# Design review: a nanobody against the exodeoxyribonuclease 7 small subunit

The target is the exodeoxyribonuclease 7 small subunit from Dialister, possibly a single domain of it: METEKMSFEEGLQSLKEQVAMLEKGNLPLDEALKVFRDAVDVGRFCNKKLEMAETEVQKIVEDADGFTLEDFEEK

The starting binder is a nanobody (VHH) of 118 residues: QVQLVESGGGLVQAGGSLRLSCAASGSISSIYSMGWYRQAPGKERELVAAILSVSGKTYYADSVKGRFTISRDNAKNTVYLQMNSLKPEDTAVYYCAADDLEEDRQYWGQGTQVTVSS

Predicted starting complex, target first:
Amino acid sequence: METEKMSFEEGLQSLKEQVAMLEKGNLPLDEALKVFRDAVDVGRFCNKKLEMAETEVQKIVEDADGFTLEDFEEK
Amino acid sequence: QVQLVESGGGLVQAGGSLRLSCAASGSISSIYSMGWYRQAPGKERELVAAILSVSGKTYYADSVKGRFTISRDNAKNTVYLQMNSLKPEDTAVYYCAADDLEEDRQYWGQGTQVTVSS
Repeated sequence: METEKMSFEEGLQSLKEQVAMLEKGNLPLDEALKVFRDAVDVGRFCNKKLEMAETEVQKIVEDADGFTLEDFEEK
Repeated sequence: QVQLVESGGGLVQAGGSLRLSCAASGSISSIYSMGWYRQAPGKERELVAAILSVSGKTYYADSVKGRFTISRDNAKNTVYLQMNSLKPEDTAVYYCAADDLEEDRQYWGQGTQVTVSS
């Protein structure tokens, strides 16, 4: 829910923070699992942002002067 | 360098509430986590609650879940601990801490005493 308002760069920074928190090892097990689950959610968000960026690049390539993606990338 | 100043401690009867504050100043841009620890006489310092800088996610010790709430005011660089339903077992010196991601180091305040009488 909070991840929907994050930039990709904020997502990566959040993931770094969550990993650092886990590496400290000072949380009870249930809270350590919560940090891990939160990190998985942020990672999923970051991956979705990458997929959306890939789609936008493909659309730009396809719109440029009639070229298809296959003609542009495979050649 | 980071400086942390705690406030809000005191004496309170069991079942009561207190709110602790921790104001941060100095070179805080690489601080990834702020939180509260406590130490009772003869015991080791233990984590009470933490809040992450970017995500704002919060984490708690089992003994305080549902009773304590950590929050942050980014405009004031201040972290709060709202302590409700206090028990004599919560009696301790409470310390604010800040964790530096780049230096792998913690900064500590001087502590504020919380005493819960029965």

The site is mostly helical. It mixes charged target residues, such as Glu17, Lys24, Lys34 and Asp38, with hydrophobic ones, such as Ala20, Met21 and Val35, and includes loop residues near the N terminus and from Asn26 to Pro28. Numbering is sequential along each chain and follows no antibody scheme.

Every structure and binding effect described here is computed rather than measured. Each variant is made from, and compared with, the best design so far. At first that is the starting nanobody, which the modelling cannot place on the target with confidence.

## 1. Tyr59 to Glu

When you put Tyr59 to Glu into the binder, predicted affinity falls. The edit trades an aromatic ring in CDR2 for a negative charge, but neither version docks convincingly, so no contact can account for the drop. Tyr59 stays.

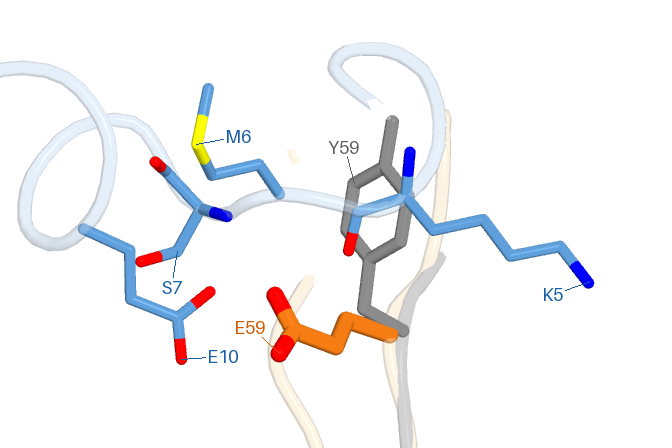
Tyr59 to Glu near target Lys5, Met6, Ser7 and Glu10, with the old binder laid onto the new pose, the old side chain gray, the new one orange and target residues blue. Throughout, dashed lines are the polar contacts of just the one model drawn; a bond that most other predictions lack is treated as absent in the text.

## 2. Asp99 to Gln

In the computational screen, Asp99 to Gln is predicted to weaken binding. It removes a negative charge from CDR3. With both poses uncertain, the cause is unclear, and the binder keeps Asp99.

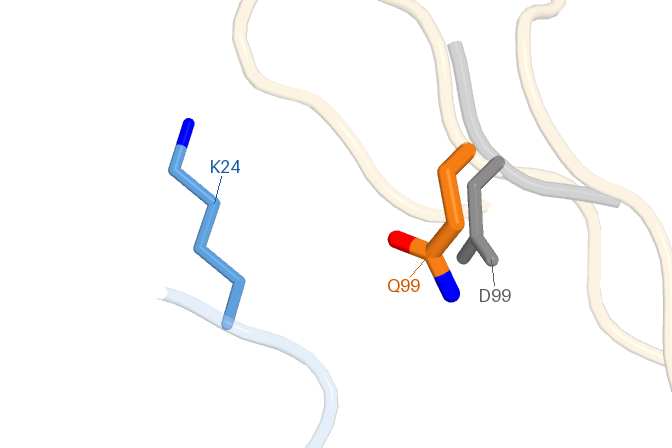
Asp99 to Gln, shown with target Lys24.

## 3. Val54 to Pro

Introduced into CDR2, Val54 to Pro lowers the modelled affinity. Proline restricts the backbone and has no amide hydrogen to donate. Either could matter, though there is no reliable pose to check against. The edit is dropped.

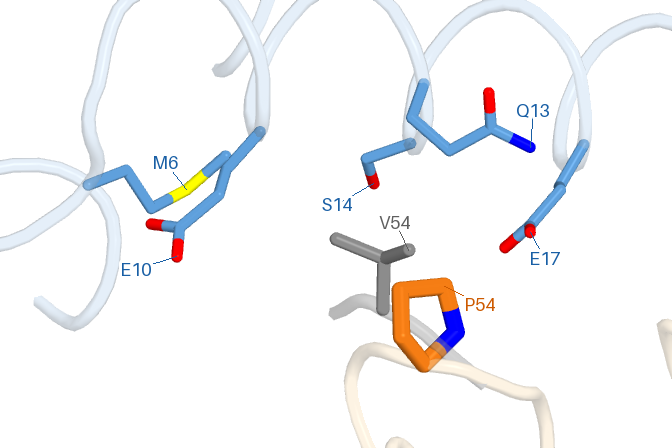
Val54 to Pro, with target Met6, Glu10, Gln13, Ser14 and Glu17.

## 4. Thr58 to Ile

For Thr58 to Ile, the predicted verdict is an impaired binder. This CDR2 side chain remains branched but exchanges its hydroxyl for more hydrocarbon. The binding mode is still unresolved and offers no explanation, and Thr58 is retained.

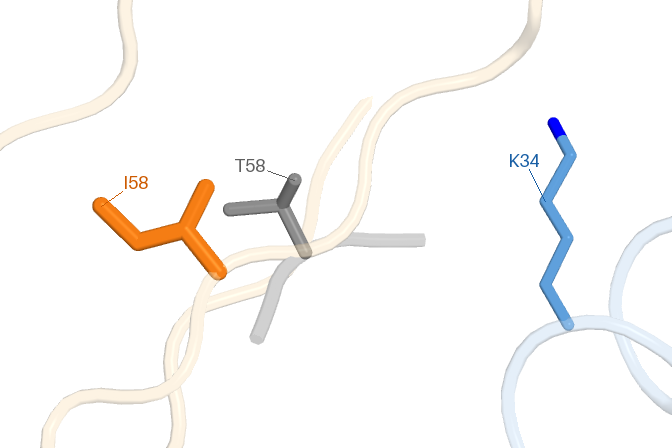
Thr58 to Ile, shown with target Lys34.

## 5. Tyr59 to Gly

With Tyr59 to Gly in the binder, computed affinity declines. Glycine removes the side chain and loosens the backbone, and the nanobody still finds no settled position. The starting sequence remains the best design so far.

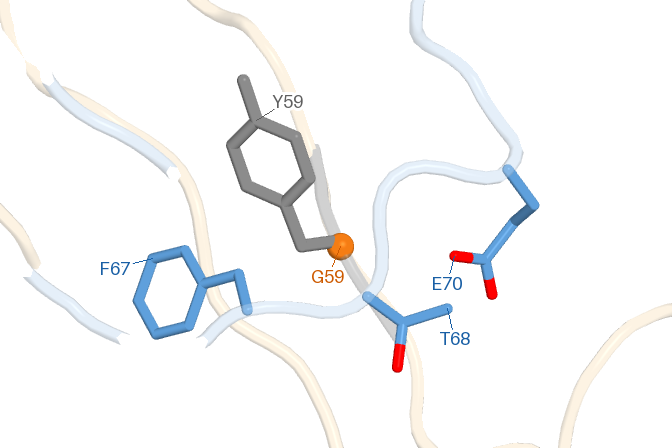
Tyr59 to Gly near target Phe67, Thr68 and Glu70, with the old binder laid onto the new pose.

## 6. Tyr32 to Ser

The screen predicts that Tyr32 to Ser strengthens binding. A credible pose now appears, with this CDR1 serine resting against target Glu17. A plausible reading is that the tyrosine was too bulky to let the binder lie against the helix, while serine fits and suits a polar neighbour. Ser32 is carried forward.

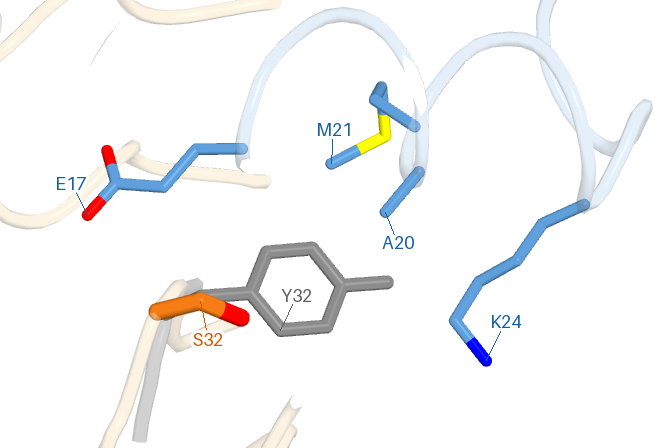
Tyr32 to Ser, with target Glu17, Ala20, Met21 and Lys24.

## 7. Tyr59 to Phe

Introduced into this design, Tyr59 to Phe severely compromises predicted affinity. The binder's Tyr59 lies against target Leu27, Lys34 and Val35 and hydrogen bonds to Asp38. With phenylalanine, the pose is no longer dependable. Only the hydroxyl has gone, which suggests that the bond to Asp38 is important and that the ring alone is not enough. Tyr59 stays.

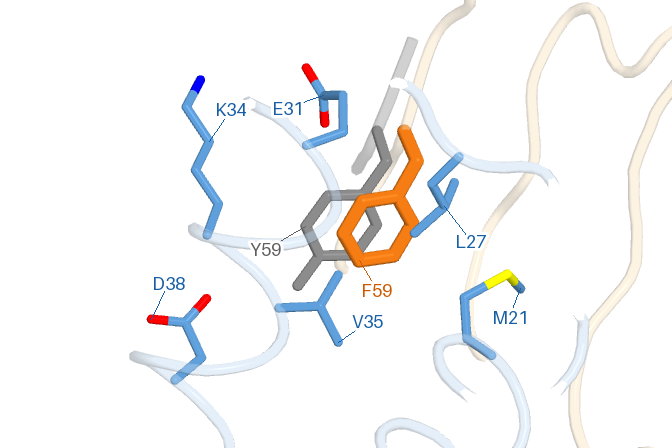
Tyr59 to Phe, with target Met21, Leu27, Glu31, Lys34, Val35 and Asp38.

## 8. Leu101 to Phe

The computed verdict on Leu101 to Phe is a much poorer binder. In CDR3, Leu101 sits against target Lys16 and Ala20, whereas the phenylalanine variant cannot be placed with confidence. The wider, stiffer ring may fit this patch of helix less well. The edit is set aside.

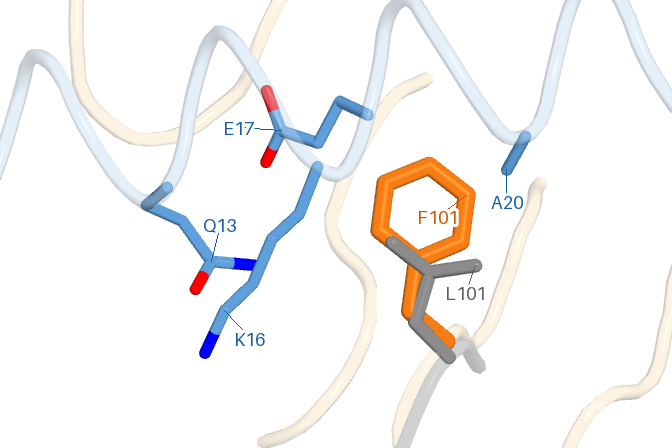
Leu101 to Phe, with target Gln13, Lys16, Glu17 and Ala20.

## 9. Ser53 to Tyr

When Ser53 to Tyr goes into CDR2, predicted affinity roughly holds. Ser53 makes a backbone hydrogen bond to target Glu17, which the tyrosine only grazes. Meanwhile, the binder's Ser55 gains a main-chain hydrogen bond with the backbone of target Met1. The loss and gain may offset each other, and Ser53 remains for now.

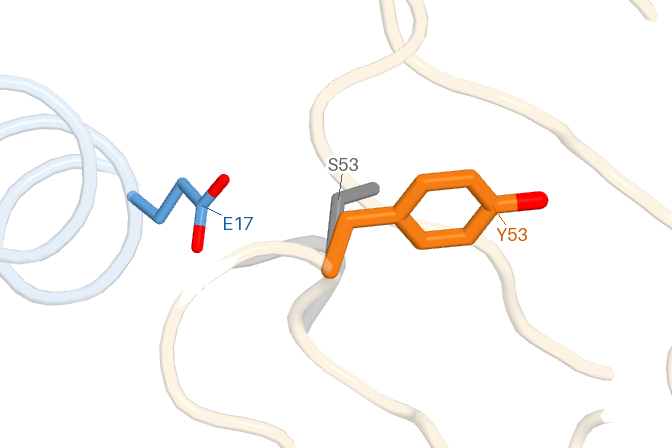
Ser53 to Tyr, shown with target Glu17.

## 10. Tyr59 to Gln

In the screen, Tyr59 to Gln is predicted to weaken binding sharply, and the pose becomes uncertain. Glutamine can form hydrogen bonds, but it is shorter and has no ring to lay against target Leu27, Lys34 and Val35. Together with the phenylalanine result, this suggests that the position needs both ring and hydroxyl. Tyr59 is kept.

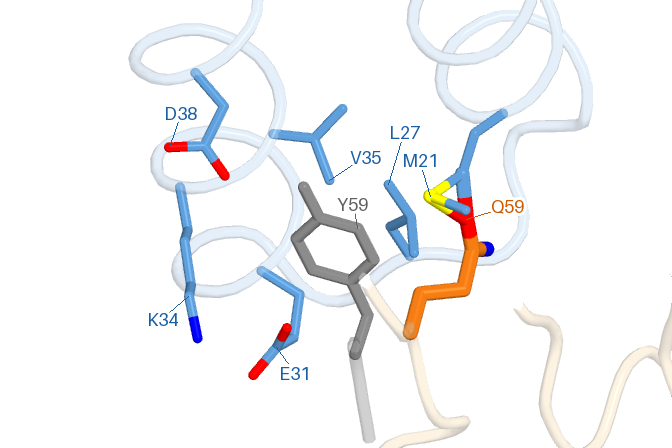
Tyr59 to Gln, with target Met21, Leu27, Glu31, Lys34, Val35 and Asp38.

## 11. Ser32 to Glu

Introduced into CDR1, Ser32 to Glu gives a far lower modelled affinity. The serine touches target Glu17, and with glutamate in its place there is no convincing pose. Repulsion between the two acids is a likely cause. Extra size may contribute too, since the larger tyrosine also fared worse than serine. Ser32 stays.

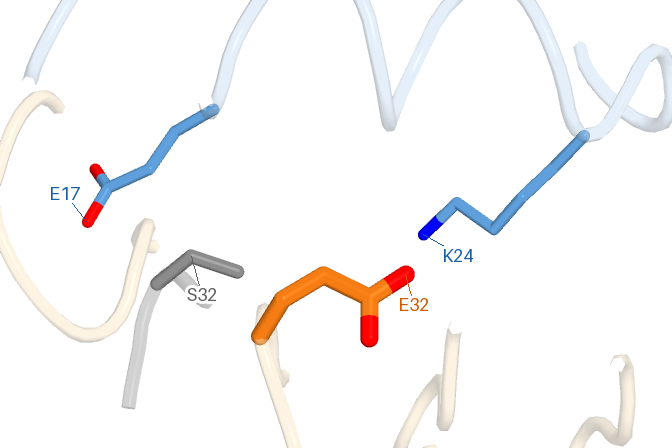
Ser32 to Glu, with target Glu17 and Lys24.

## 12. Ser53 to Asn

For Ser53 to Asn, the prediction is an improved binder. Both residues make the same backbone hydrogen bond to target Glu17, so the contacts do not explain the gain. Asparagine may favor the local shape of CDR2, but that is conjecture. Asn53 joins Ser32 in the best design so far.

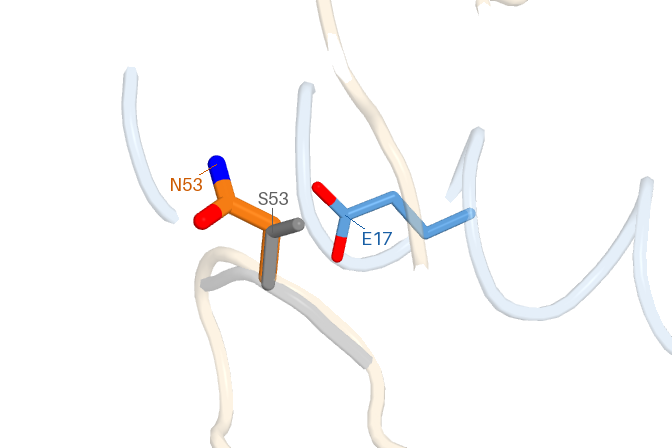
Ser53 to Asn, shown with target Glu17.

## 13. Val54 to Tyr

When you put Val54 to Tyr into the binder, predicted affinity falls steeply. Val54 nestles among target Glu10, Gln13, Ser14 and Glu17 and makes a backbone hydrogen bond to Glu17. The tyrosine variant loses its defined pose, probably because the ring is too large for this spot. The earlier proline was compact but may have disturbed the backbone. Val54 is retained.

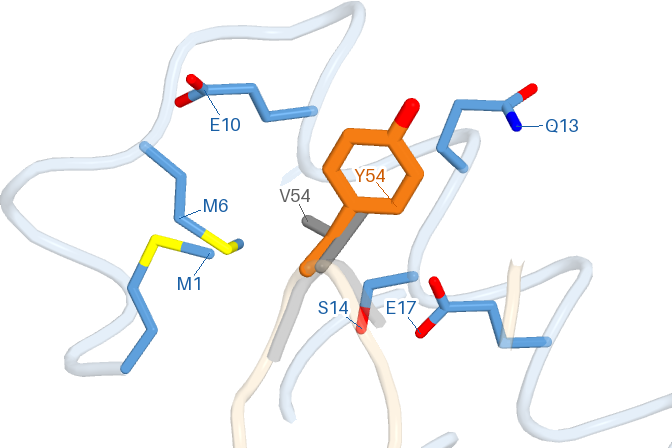
Val54 to Tyr, with target Met1, Met6, Glu10, Gln13, Ser14 and Glu17.

## 14. Gln106 to Leu

The screen predicts weaker binding for Gln106 to Leu. This CDR3 glutamine only brushes target Lys24, and leucine makes no lasting contact. The binder's Leu101, which by now also rests on target Glu17, loses that contact as well. The cost may therefore be indirect, through a shift in the loop. Gln106 stays.

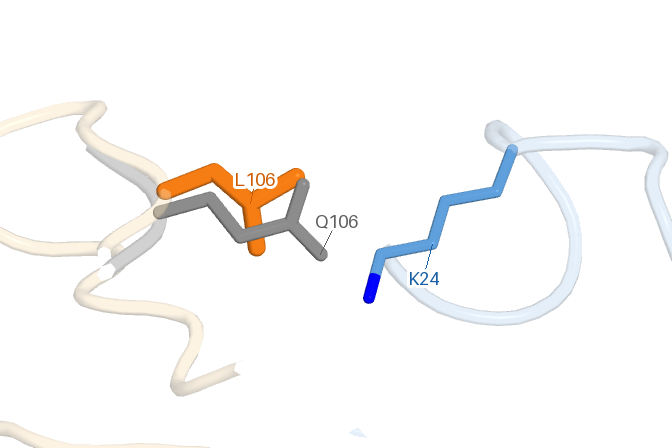
Gln106 to Leu, shown with target Lys24.

## 15. Leu101 to Phe, with Asn53 present

Introduced into the design carrying Asn53, Leu101 to Phe greatly reduces computed affinity. Leucine contacts target Lys16, Glu17 and Ala20. This time the phenylalanine variant has a usable pose, in which the ring keeps Glu17 and Ala20 but loses Lys16. Large predicted losses in both backgrounds suggest that shape matters here beyond hydrophobicity. Leu101 is kept.

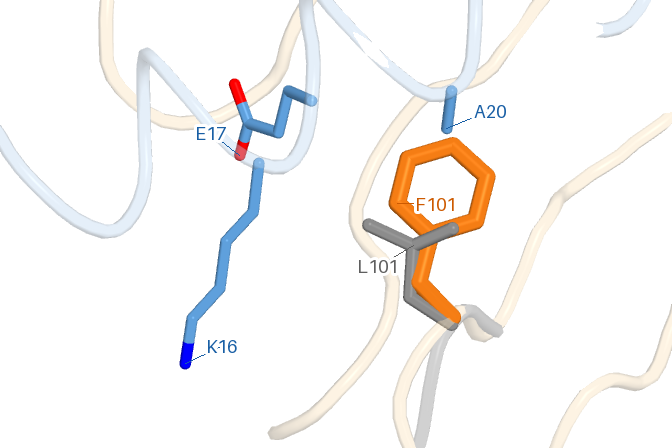
Leu101 to Phe, with target Lys16, Glu17 and Ala20.

## 16. Ser55 to Met

The predicted verdict on Ser55 to Met is a stronger binder. In the best design so far, this CDR2 serine pairs its backbone with that of target Met1. Methionine preserves the hydrogen bond and adds packing against Thr3, Met6 and Ser14. Its long, flexible side chain appears to cover surface that serine cannot reach, outweighing a lost hydrogen bond between binder Tyr37 and target Asn26. Met55 is carried forward.

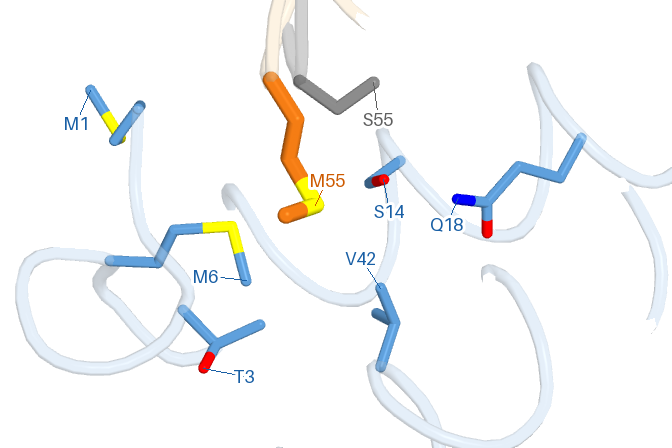
Ser55 to Met, with target Met1, Thr3, Met6, Ser14, Gln18 and Val42.

## 17. Tyr59 to Lys

With Tyr59 to Lys in the binder, expected affinity drops heavily, and no trustworthy pose remains. Lysine could in principle pair with target Asp38. However, it gives up the ring that lies against Leu27, Lys34 and Val35, and it may be repelled by Lys34. Tyr59 stays.

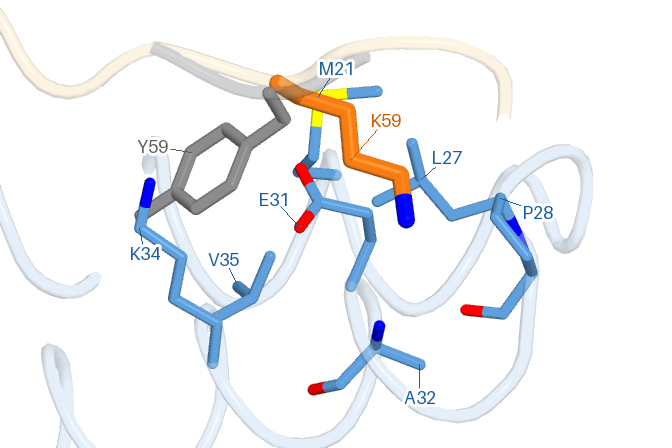
Tyr59 to Lys, laid onto the earlier design's pose, with target Met21, Leu27, Pro28, Glu31, Lys34 and Val35.

## 18. Glu103 to Leu

In the screen, Glu103 to Leu is predicted to leave binding about the same. Neither side chain keeps up a contact with the target, which probably explains why this CDR3 position tolerates the loss of its charge. The edit is not adopted.

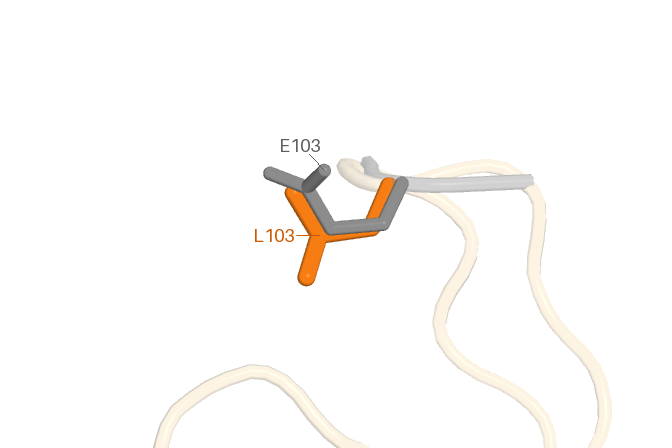
Glu103 to Leu, with no target residue close enough to be drawn.

## The best design

The best design overall comes from variant 16 and combines Tyr32 to Ser, Ser53 to Asn and Ser55 to Met. It is predicted to bind far better than the starting nanobody, although its modelled interface is only moderately confident.

Its sequence is: QVQLVESGGGLVQAGGSLRLSCAASGSISSISSMGWYRQAPGKERELVAAILNVMGKTYYADSVKGRFTISRDNAKNTVYLQMNSLKPEDTAVYYCAADDLEEDRQYWGQGTQVTVSS

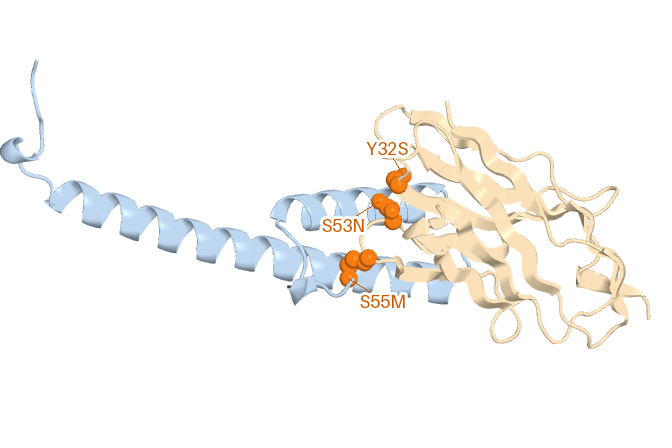
The final complex, with the target pale blue, the binder pale orange and the side chains that differ from the start as orange spheres.

## What this target wants from a binder

The predictions favor an interface led by CDR2 and gathered around target Glu17. Binder Ser32, Leu52, Val54 and Leu101 all touch that residue, while Asn53 and Val54 make backbone hydrogen bonds to it. The preferred side chains are small and neutral at 32, asparagine at 53, compact valine at 54 and leucine at 101. At 55, a long, flexible methionine reaches the target's N-terminal region.

Tyrosine is favored at binder position 59, with its ring against target Leu27, Lys34 and Val35 and its hydroxyl bonded to Asp38. Every replacement tried has lower predicted affinity, although glutamate and glycine were tested before a pose emerged.

Charge pairs support the model: binder Lys57 with target Asp38, Lys65 with Asp30 and Glu31, and Asp99 with Lys24. The last may explain the early cost of Asp99 to Gln. Binder Leu47 rests on target Asn26 and Leu27, and Ala50 on Met21, while Thr58 and Tyr60 make backbone hydrogen bonds to Lys34 and Glu31, respectively. Binder Asp62 touches target Pro28 but sits near the like charge of Asp30, a possible liability that remains untested.

The predictions argue against aromatic bulk at binder positions 32, 54 and 101, an acid at 32, proline at 54 and any loss of the ring or hydroxyl at 59. Added hydrophobicity brings no predicted benefit at 58, 103 or 106, and is favored at 55, where the side chain has target surface to lie against.